Fitting a nanobody to a Bacillus DUF664 protein

A surface that mixes oily side chains, charges and exposed backbone asks several things of a binder at once. Burying the oily groups is favorable, but every polar group that gives up its water needs a new partner. That was the problem posed by a patch of helices and loops on a DUF664 domain-containing protein from an unclassified Bacillus.

The target sequence: MEKHEYEWVKQTRQILLDQCKELKENDFTKELGFGFQSIRDSLVHVAGCYHAWLGSFVLSKTATPLLTKEAINDMQIEDIQRYFQQANIYVDTVFEEFTDKFDEMIEKEPSWKAGSGVVRKTPQQLLIHSITHEFHHKGQIVAMLRLLGYTPNNTDILGLPEK

The starting nanobody (VHH): QVQLVETGGGLVQAGGSLRLSCAASGNISRFQEMGWYRQAPGKQRELVAAISGEGKPSYADSVQGRFTISRDNAKNAVYLQMNSLTPEDTAVYFCNALEFRPGRSNLFQDYWGQGTQVTVSS

Modelled complex:
Amino acid sequence: MEKHEYEWVKQTRQILLDQCKELKENDFTKELGFGFQSIRDSLVHVAGCYHAWLGSFVLSKTATPLLTKEAINDMQIEDIQRYFQQANIYVDTVFEEFTDKFDEMIEKEPSWKAGSGVVRKTPQQLLIHSITHEFHHKGQIVAMLRLLGYTPNNTDILGLPEK
Amino acid sequence: QVQLVETGGGLVQAGGSLRLSCAASGNISRFQEMGWYRQAPGKQRELVAAISGEGKPSYADSVQGRFTISRDNAKNAVYLQMNSLTPEDTAVYFCNALEFRPGRSNLFQDYWGQGTQVTVSS
């Protein structure tokens, strides 16, 4: 995984975030009965994966990477964009500081999952996990957009503008 | 503006104990996380222990079982009990608080104390 490939991931994410800025207020937070229930909570969960596995597990920059439901309920789309901006800093830091260690096993219990047992993963696995996890949940968010009556923008990498 | 003040540092012999205190100028229930970092000469600052707003502690591997973080909401204070100290624990210890700030340009804000020296002699 190269840093420039993550730039494509960020571009597809921005297409989705820009569409989410245009939603009616009640649609952004409406609970739809599947996944993380709402577009807001799904987006926060996506960004939280980067915070948890990269910010906390790989980089040890925080022991409490995830937000409480109360904190999430206070977020607007602009706050979520900033939460992703911090996630991008973690990704960049992993590329900068862990390039020579991408294949070195990290073995510890995640701080935010007390009692879950030891996790044994490499920075490369966790980076790929976070990116693929984002696309997994993006599919759910696209489904939520359709259920709410919106036509989702194209958020595939092949949908990115050519220049 | 939050201020954090560390106390309880000092000189101790190996095998001894110290208790660090961090007093906050405001209500600590608002912080996503509070914790202790340390920095030894010539080394990077590293996380030692943290406690969530929900009271869940976490520890670096090097201090697990020897150090205990706790908080007292009534006193707006966080504590680090350090037992079985070794010379490798010698460092400046910093209190940290992480504030969640929806609606602000920086969604998270770190606050740092000035640090307190812990020196463990052999």
């Amino acid at each position: 995984m190269e840093k420039h490939e993550y730039e494509w991931v960020k571009q597809t994410r921005q297409i989705l975030l820009d569409q989410c800025k245009e939603l009616k207020e009640n649609d952004f937070t409406k609970e739809l009965g599947f996944g993380f229930q709402s577009i807001r909570d799904s987006l926060v969960h996506v960004a939280g994966c980067y915070h948890a596995w990269l910010g906390s597990f790989v980089l040890s920059k925080t022991a409490t990477p995830l937000l409480t439901k109360e904190a999430i309920n206070d977020m607007q789309i602009e706050d979520i964009q900033r939460y992703f901006q911090q996630a991008n800093i973690y990704v960049d830091t992993v590329f900068e500081e862990f390039t020579d260690k991408f294949d070195e096993m990290i073995e510890k219990e995640p701080s935010w999952k007390a009692g879950s047992g030891v996790v044994r993963k490499t920075p490369q696995q966790l980076l790929i996990h976070s990116i693929t996890h984002e696309f997994h949940h993006k599919g759910q968010i696209v489904a939520m957009l359709r259920l709410l009556g919106y036509t989702p923008n194209n958020t595939d990498i092949l949908g990115l503008p050519e220049k | 503006q939050v201020q954090l003040v560390e106390t309880g540092g000092g000189l101790v012999q190996a095998g001894g104990s110290l208790r660090l205190s961090c007093a906050a100028s405001g209500n600590i229930s608002r912080f996503q996380e509070m914790g202790w970092y340390r920095q030894a000469p010539g080394k990077q600052r590293e996380l030692v222990a943290a406690i969530s707003g929900e009271g869940k502690p976490s520890y670096a591997d090097s201090v697990q079982g020897r150090f205990t973080i706790s908080r007292d909401n009534a006193k707006n204070a966080v504590y680090l009990q350090m037992n079985s100290l070794t010379p490798e624990d010698t460092a400046v210890y910093f209190c940290n608080a992480l504030e969640f700030r929806p609606g602000r340009s920086n969604l998270f804000q770190d606050y740092w104390g000035q640090g307190t020296q812990v020196t463990v002699s052999s």

All structures and changes in binding described here were computed, not measured. Residues are numbered sequentially along each chain, not by an antibody scheme.

In the starting model, the binder's Q32 and E33 in CDR1 and Y37 in the framework hydrogen-bonded to a target loop running from K61 to L66. CDR3 lay against the target's next stretch, from L67 to Y83. Each mutant was built on the baseline, the best design so far, and compared with it.

The first mutant combined L98F and R104N in CDR3. L98 had only grazed target T62, while the backbone of R104 hydrogen-bonded to target R82. The mutant was far inferior by the score. It could not be placed reliably on the target, and those modest contacts did not explain so large a drop.

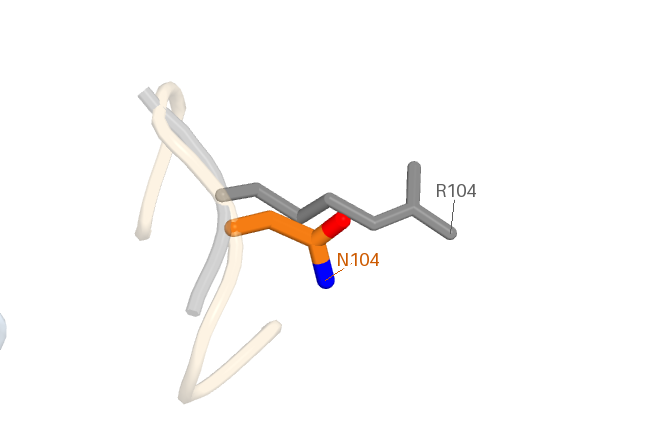
R104N, with no target residue near enough to draw; close-ups show the old side chain in gray, the new one in orange and target residues in blue. Only one of the repeated predictions is pictured each time, with dashes for its possible hydrogen bonds; the discussion ignores those that don't recur across predictions.

Next came F100A and L107F, also in CDR3. F100 had rested against target L67, A71 and M75, and L107 against target D79, R82 and Y83. By the score, this pair was greatly inferior, and no dependable binding mode emerged. Alanine may have left a hydrophobic patch uncovered, or the larger ring at 107 may have crowded the target's helix.

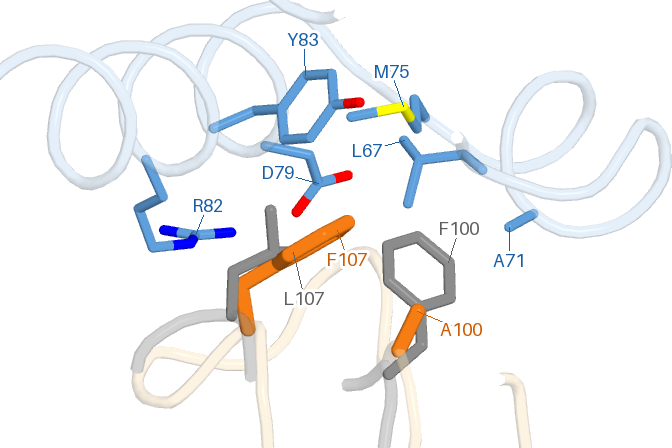
F100A and L107F with target L67, A71, M75, D79, R82 and Y83.

E33A was paired with G103Q. E33 had hydrogen-bonded to target T62 and T64 and to the backbone of A63 and T64, while the backbone of G103 bonded to target D79. The result was much inferior to the baseline, with no convincing complex. Alanine has no carboxylate to accept hydrogen bonds, a plausible cause, although the glutamine could have contributed.

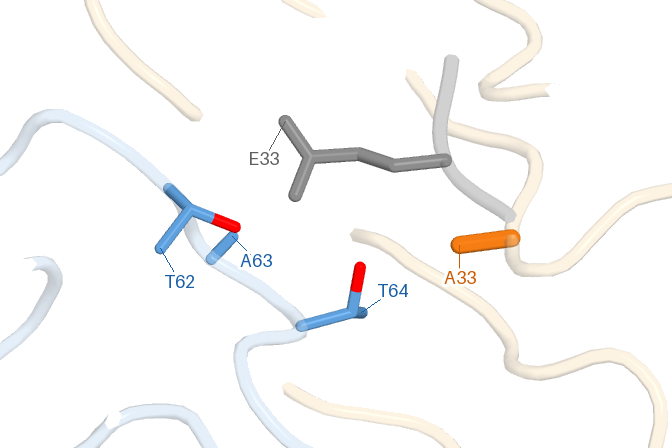
E33A beside target T62, A63 and T64.

G103K and L107E put charges at two CDR3 positions, the glycine that bonded to target D79 and the leucine that lay across target D79, R82 and Y83. This mutant scored as far inferior, and its placement was uncertain. A likely problem was the glutamate, which replaced nonpolar packing with a negative charge near the target's aspartate.

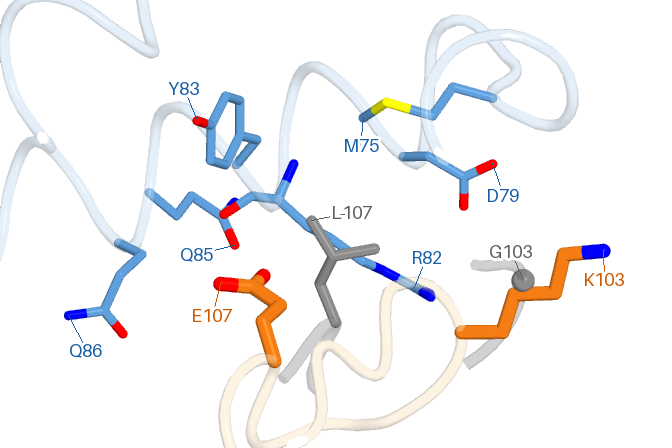
G103K and L107E among target residues including D79, R82, Y83 and Q86.

Another mutant carried K56R in CDR2 and G103R. K56 had no stable partner, and G103 offered only its backbone bond to target D79. The pair was superior by the score and became the baseline. R103 kept that bond, formed salt bridges with target D74 and D79, hydrogen-bonded to the backbone of D74 and leaned on target Q76. R56 merely brushed target S111, W112 and A114. A long, positive side chain spanning two acids was the likelier source of the gain, though the swaps were not tested apart.

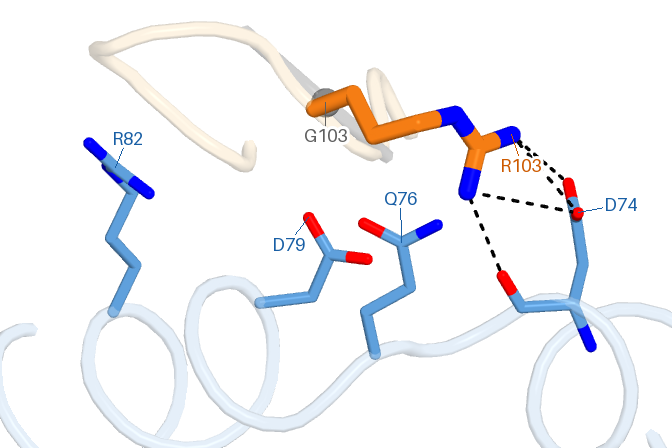
G103R with target D74, Q76, D79 and R82.

S58I and R103Y followed. S58, in CDR2, had lightly touched target A63 and S111, while R103 held the two target aspartates. The score put this mutant far below the baseline, and no trustworthy arrangement was found. Neutral tyrosine cannot form salt bridges, which probably mattered, but the isoleucine's share was unknown.

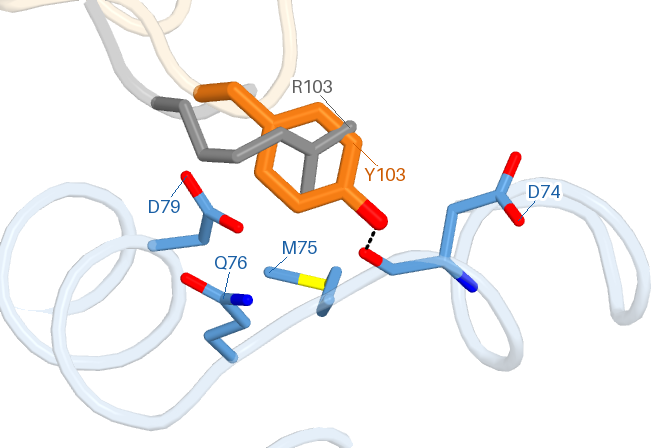
R103Y near target D74, M75, Q76 and D79.

R104E and L107G altered the residue whose backbone bonded to target R82 and the leucine that sat against target D79, R82 and Y83. The mutant proved greatly inferior, leaving no reliable contacts to inspect. Glycine would remove the leucine's packing and loosen the loop, and the charge reversal may have added to the cost.

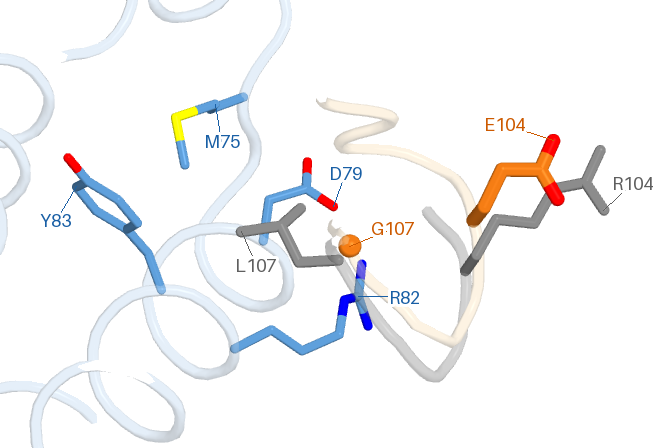
R104E and L107G with target M75, D79, R82 and Y83.

L98M and L107A replaced two leucines, one skimming target T62 and the other seated on the target helix around Y83. This design too was far inferior by the score and had no clear position on the target. Alanine was probably too short to fill the space at 107. Every swap of L107 had accompanied a large drop, though always alongside a second change.

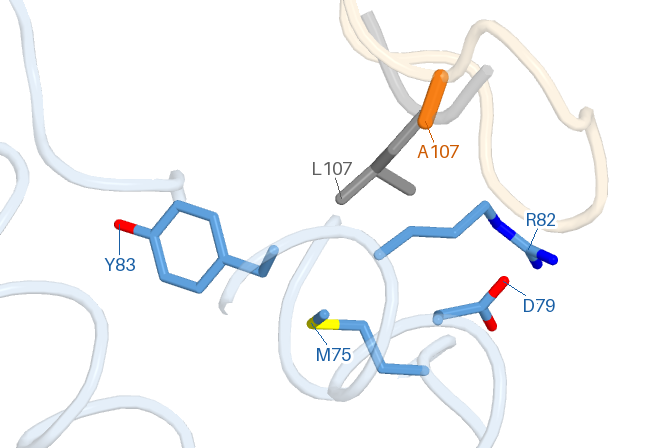
L107A facing target M75, D79, R82 and Y83.

P102V came with F108L. P102 had made glancing contact with target D74 and D79, and F108 had nestled against target L67 and Y83. The outcome was much inferior to the baseline. V102 pressed on target D74 and M75, but L108 met target Q86 instead of the ring's former partners. Binder E33 gained packing on target T62, while Q32 lost its bond to the backbone of target T64 and R103 its salt bridge to target D79. Losing the ring, the proline's rigidity or both may have shifted the whole fit.

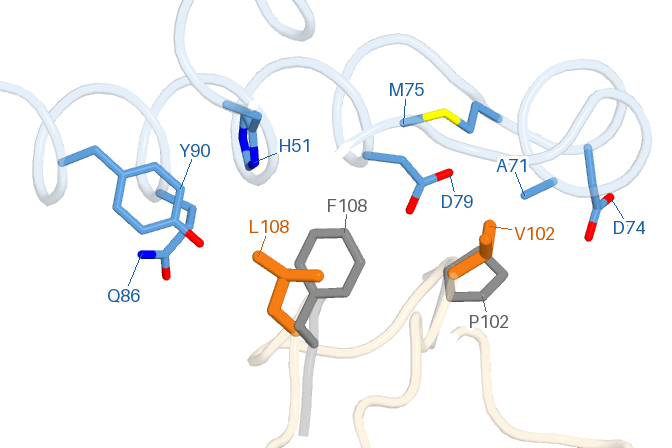
P102V and F108L with target residues including H51, D74, M75 and Q86.

S105A and N106P changed neighbors in CDR3. S105 had just reached target R82, and N106 had no lasting contact. By the score the mutant was superior, so both swaps were kept. A105 still only grazed R82, P106 found no steady partner, and binder R104 lost its backbone bond to R82. The contacts therefore did not explain the gain. Proline restricts the backbone and may have helped hold the loop in a suitable shape.

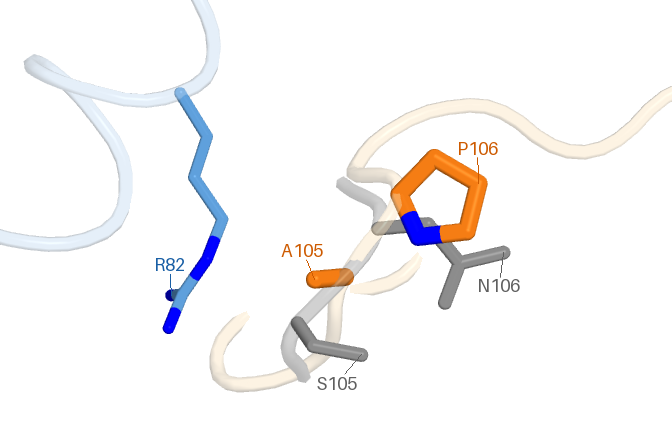
S105A and N106P beside target R82.

Q32K in CDR1 was combined with D110H in CDR3. Q32 had hydrogen-bonded to the backbone of target T64 and L66 and lain against T64, whereas D110 had no consistent partner. This mutant was superior by the score and took over as the baseline. K32 preserved the glutamine's contacts, and H110 brushed target K61. Binder L47 gained packing on target T62, and L107 recovered it on target D79. Lysine's charged tip may have suited the backbone carbonyls, or removing the aspartate may have helped, but neither swap was isolated.

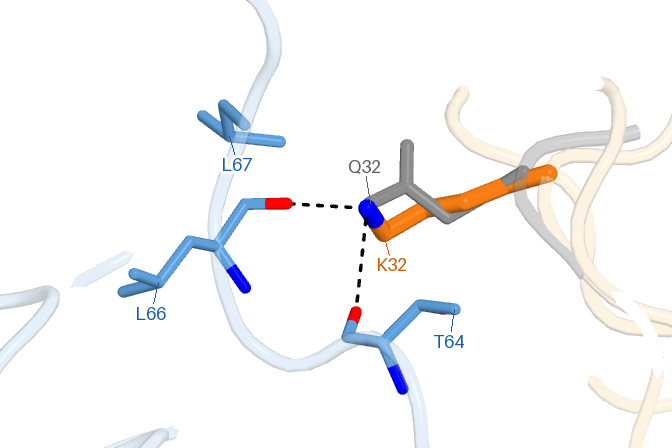
Q32K with target T64, L66 and L67.

F100P and R103L replaced the ring on target L67, A71 and M75 and the arginine between target D74 and D79. The pair was far inferior, with no credible bound structure. Proline could hardly cover the same surface and leucine carries no charge, so two anchors were probably lost together.

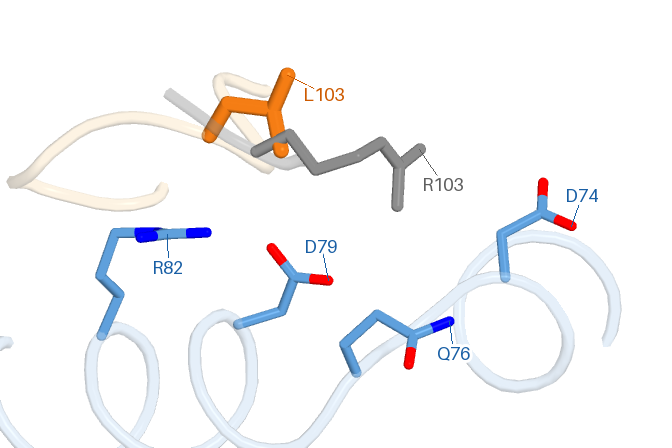
R103L near target D74, Q76, D79 and R82.

R103Y was then tried with F108G. R103 had bridged the target aspartates, and F108 by now contacted target H51 as well as L67 and Y83. Greatly inferior by the score, the mutant could not be positioned with any certainty. The missing charge and the cavity left by glycine were both plausible causes.

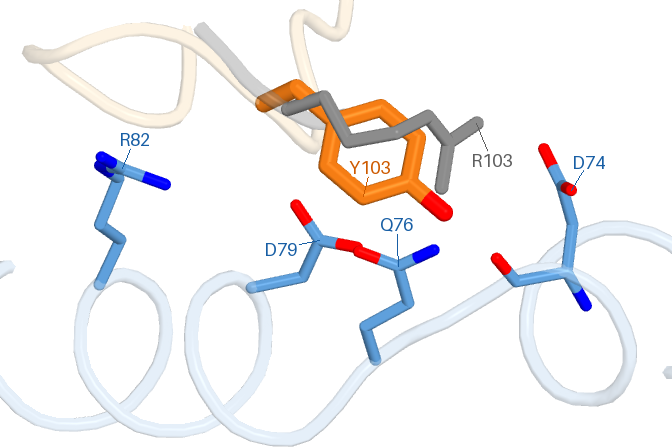
R103Y, laid onto the earlier design's pose, with target D74, Q76, D79 and R82.

R56K and F100V restored the original CDR2 lysine and shortened a CDR3 side chain. R56 had only skimmed target S111, while F100 covered target L67, A71 and M75. The score rated this mutant far inferior. K56 had no regular partner, and V100 reached only L67. Binder P102 settled onto target A71 and D74, and K32 added a bond to target T64. However, Y37 lost its bond to the backbone of target K61, R103 its salt bridge to target D79, and A105 the packing it had by then acquired on target R82. The loop apparently rearranged around the smaller residue.

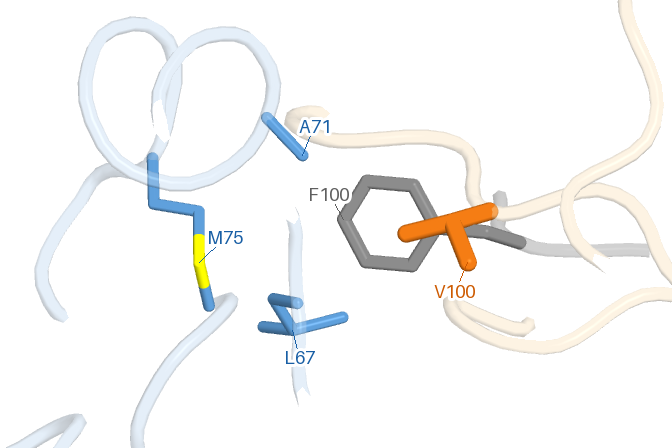
F100V with target L67, A71 and M75.

K32R and F100L changed the lysine bonded to the backbone of target T64 and L66, and the same phenylalanine on target L67, A71 and M75. The result was much inferior by the score. R32 kept the lysine's contacts and added a bond to T64, but L100 touched only L67. Binder P102 gained contact with target D74, while R103 lost its salt bridge to target D79, A105 its packing on target R82 and F108 its packing on target L67. The resemblance to the valine mutant suggested that position 100 needed the ring's breadth as well as its oiliness.

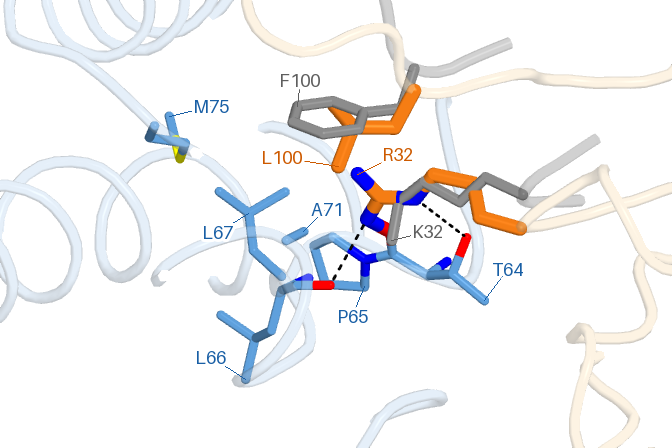
K32R and F100L with target T64, P65, L66, L67, A71 and M75.

The best design carried Q32K, K56R, G103R, S105A, N106P and D110H. It was far superior to the start by the score, and its interface was predicted with confidence.

Its sequence: QVQLVETGGGLVQAGGSLRLSCAASGNISRFKEMGWYRQAPGKQRELVAAISGEGRPSYADSVQGRFTISRDNAKNAVYLQMNSLTPEDTAVYFCNALEFRPRRAPLFQHYWGQGTQVTVSS

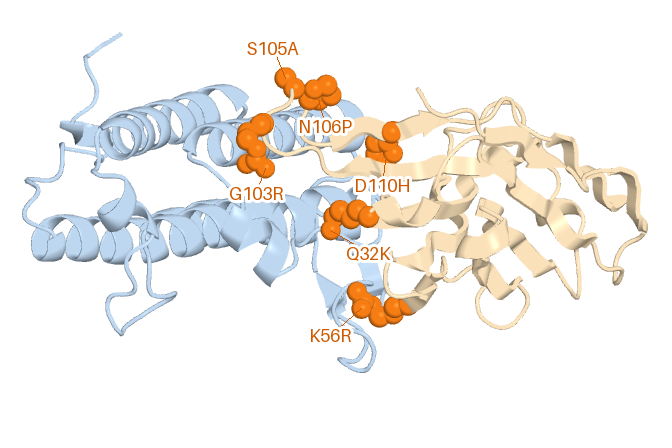
The whole final complex, with the target in pale blue, the binder in pale orange and the side chains that differ from the start as orange spheres.

The predictions favored a binder that met each part of this site with matching chemistry. Along the target loop from K61 to L66, that meant hydrogen-bonding side chains: the binder's K32, E33 and Y37, with L47 packed alongside. On the nonpolar surface, they favored phenylalanine at binder position 100 for target L67, A71 and M75, another at 108 for target H51, L67 and Y83, and leucine at 107 against the helix. Target D74 and D79 were best served by arginine at binder position 103, and alanine and proline were favored together at 105 and 106.

The changes to avoid, by these predictions, were shrinking either phenylalanine, trading L107 for something tiny, aromatic or acidic, removing the carboxylate of E33, and leaving position 103 uncharged. Because the swaps came in pairs, the firmest lessons were the recurring ones, at binder positions 100, 103, 107 and 108.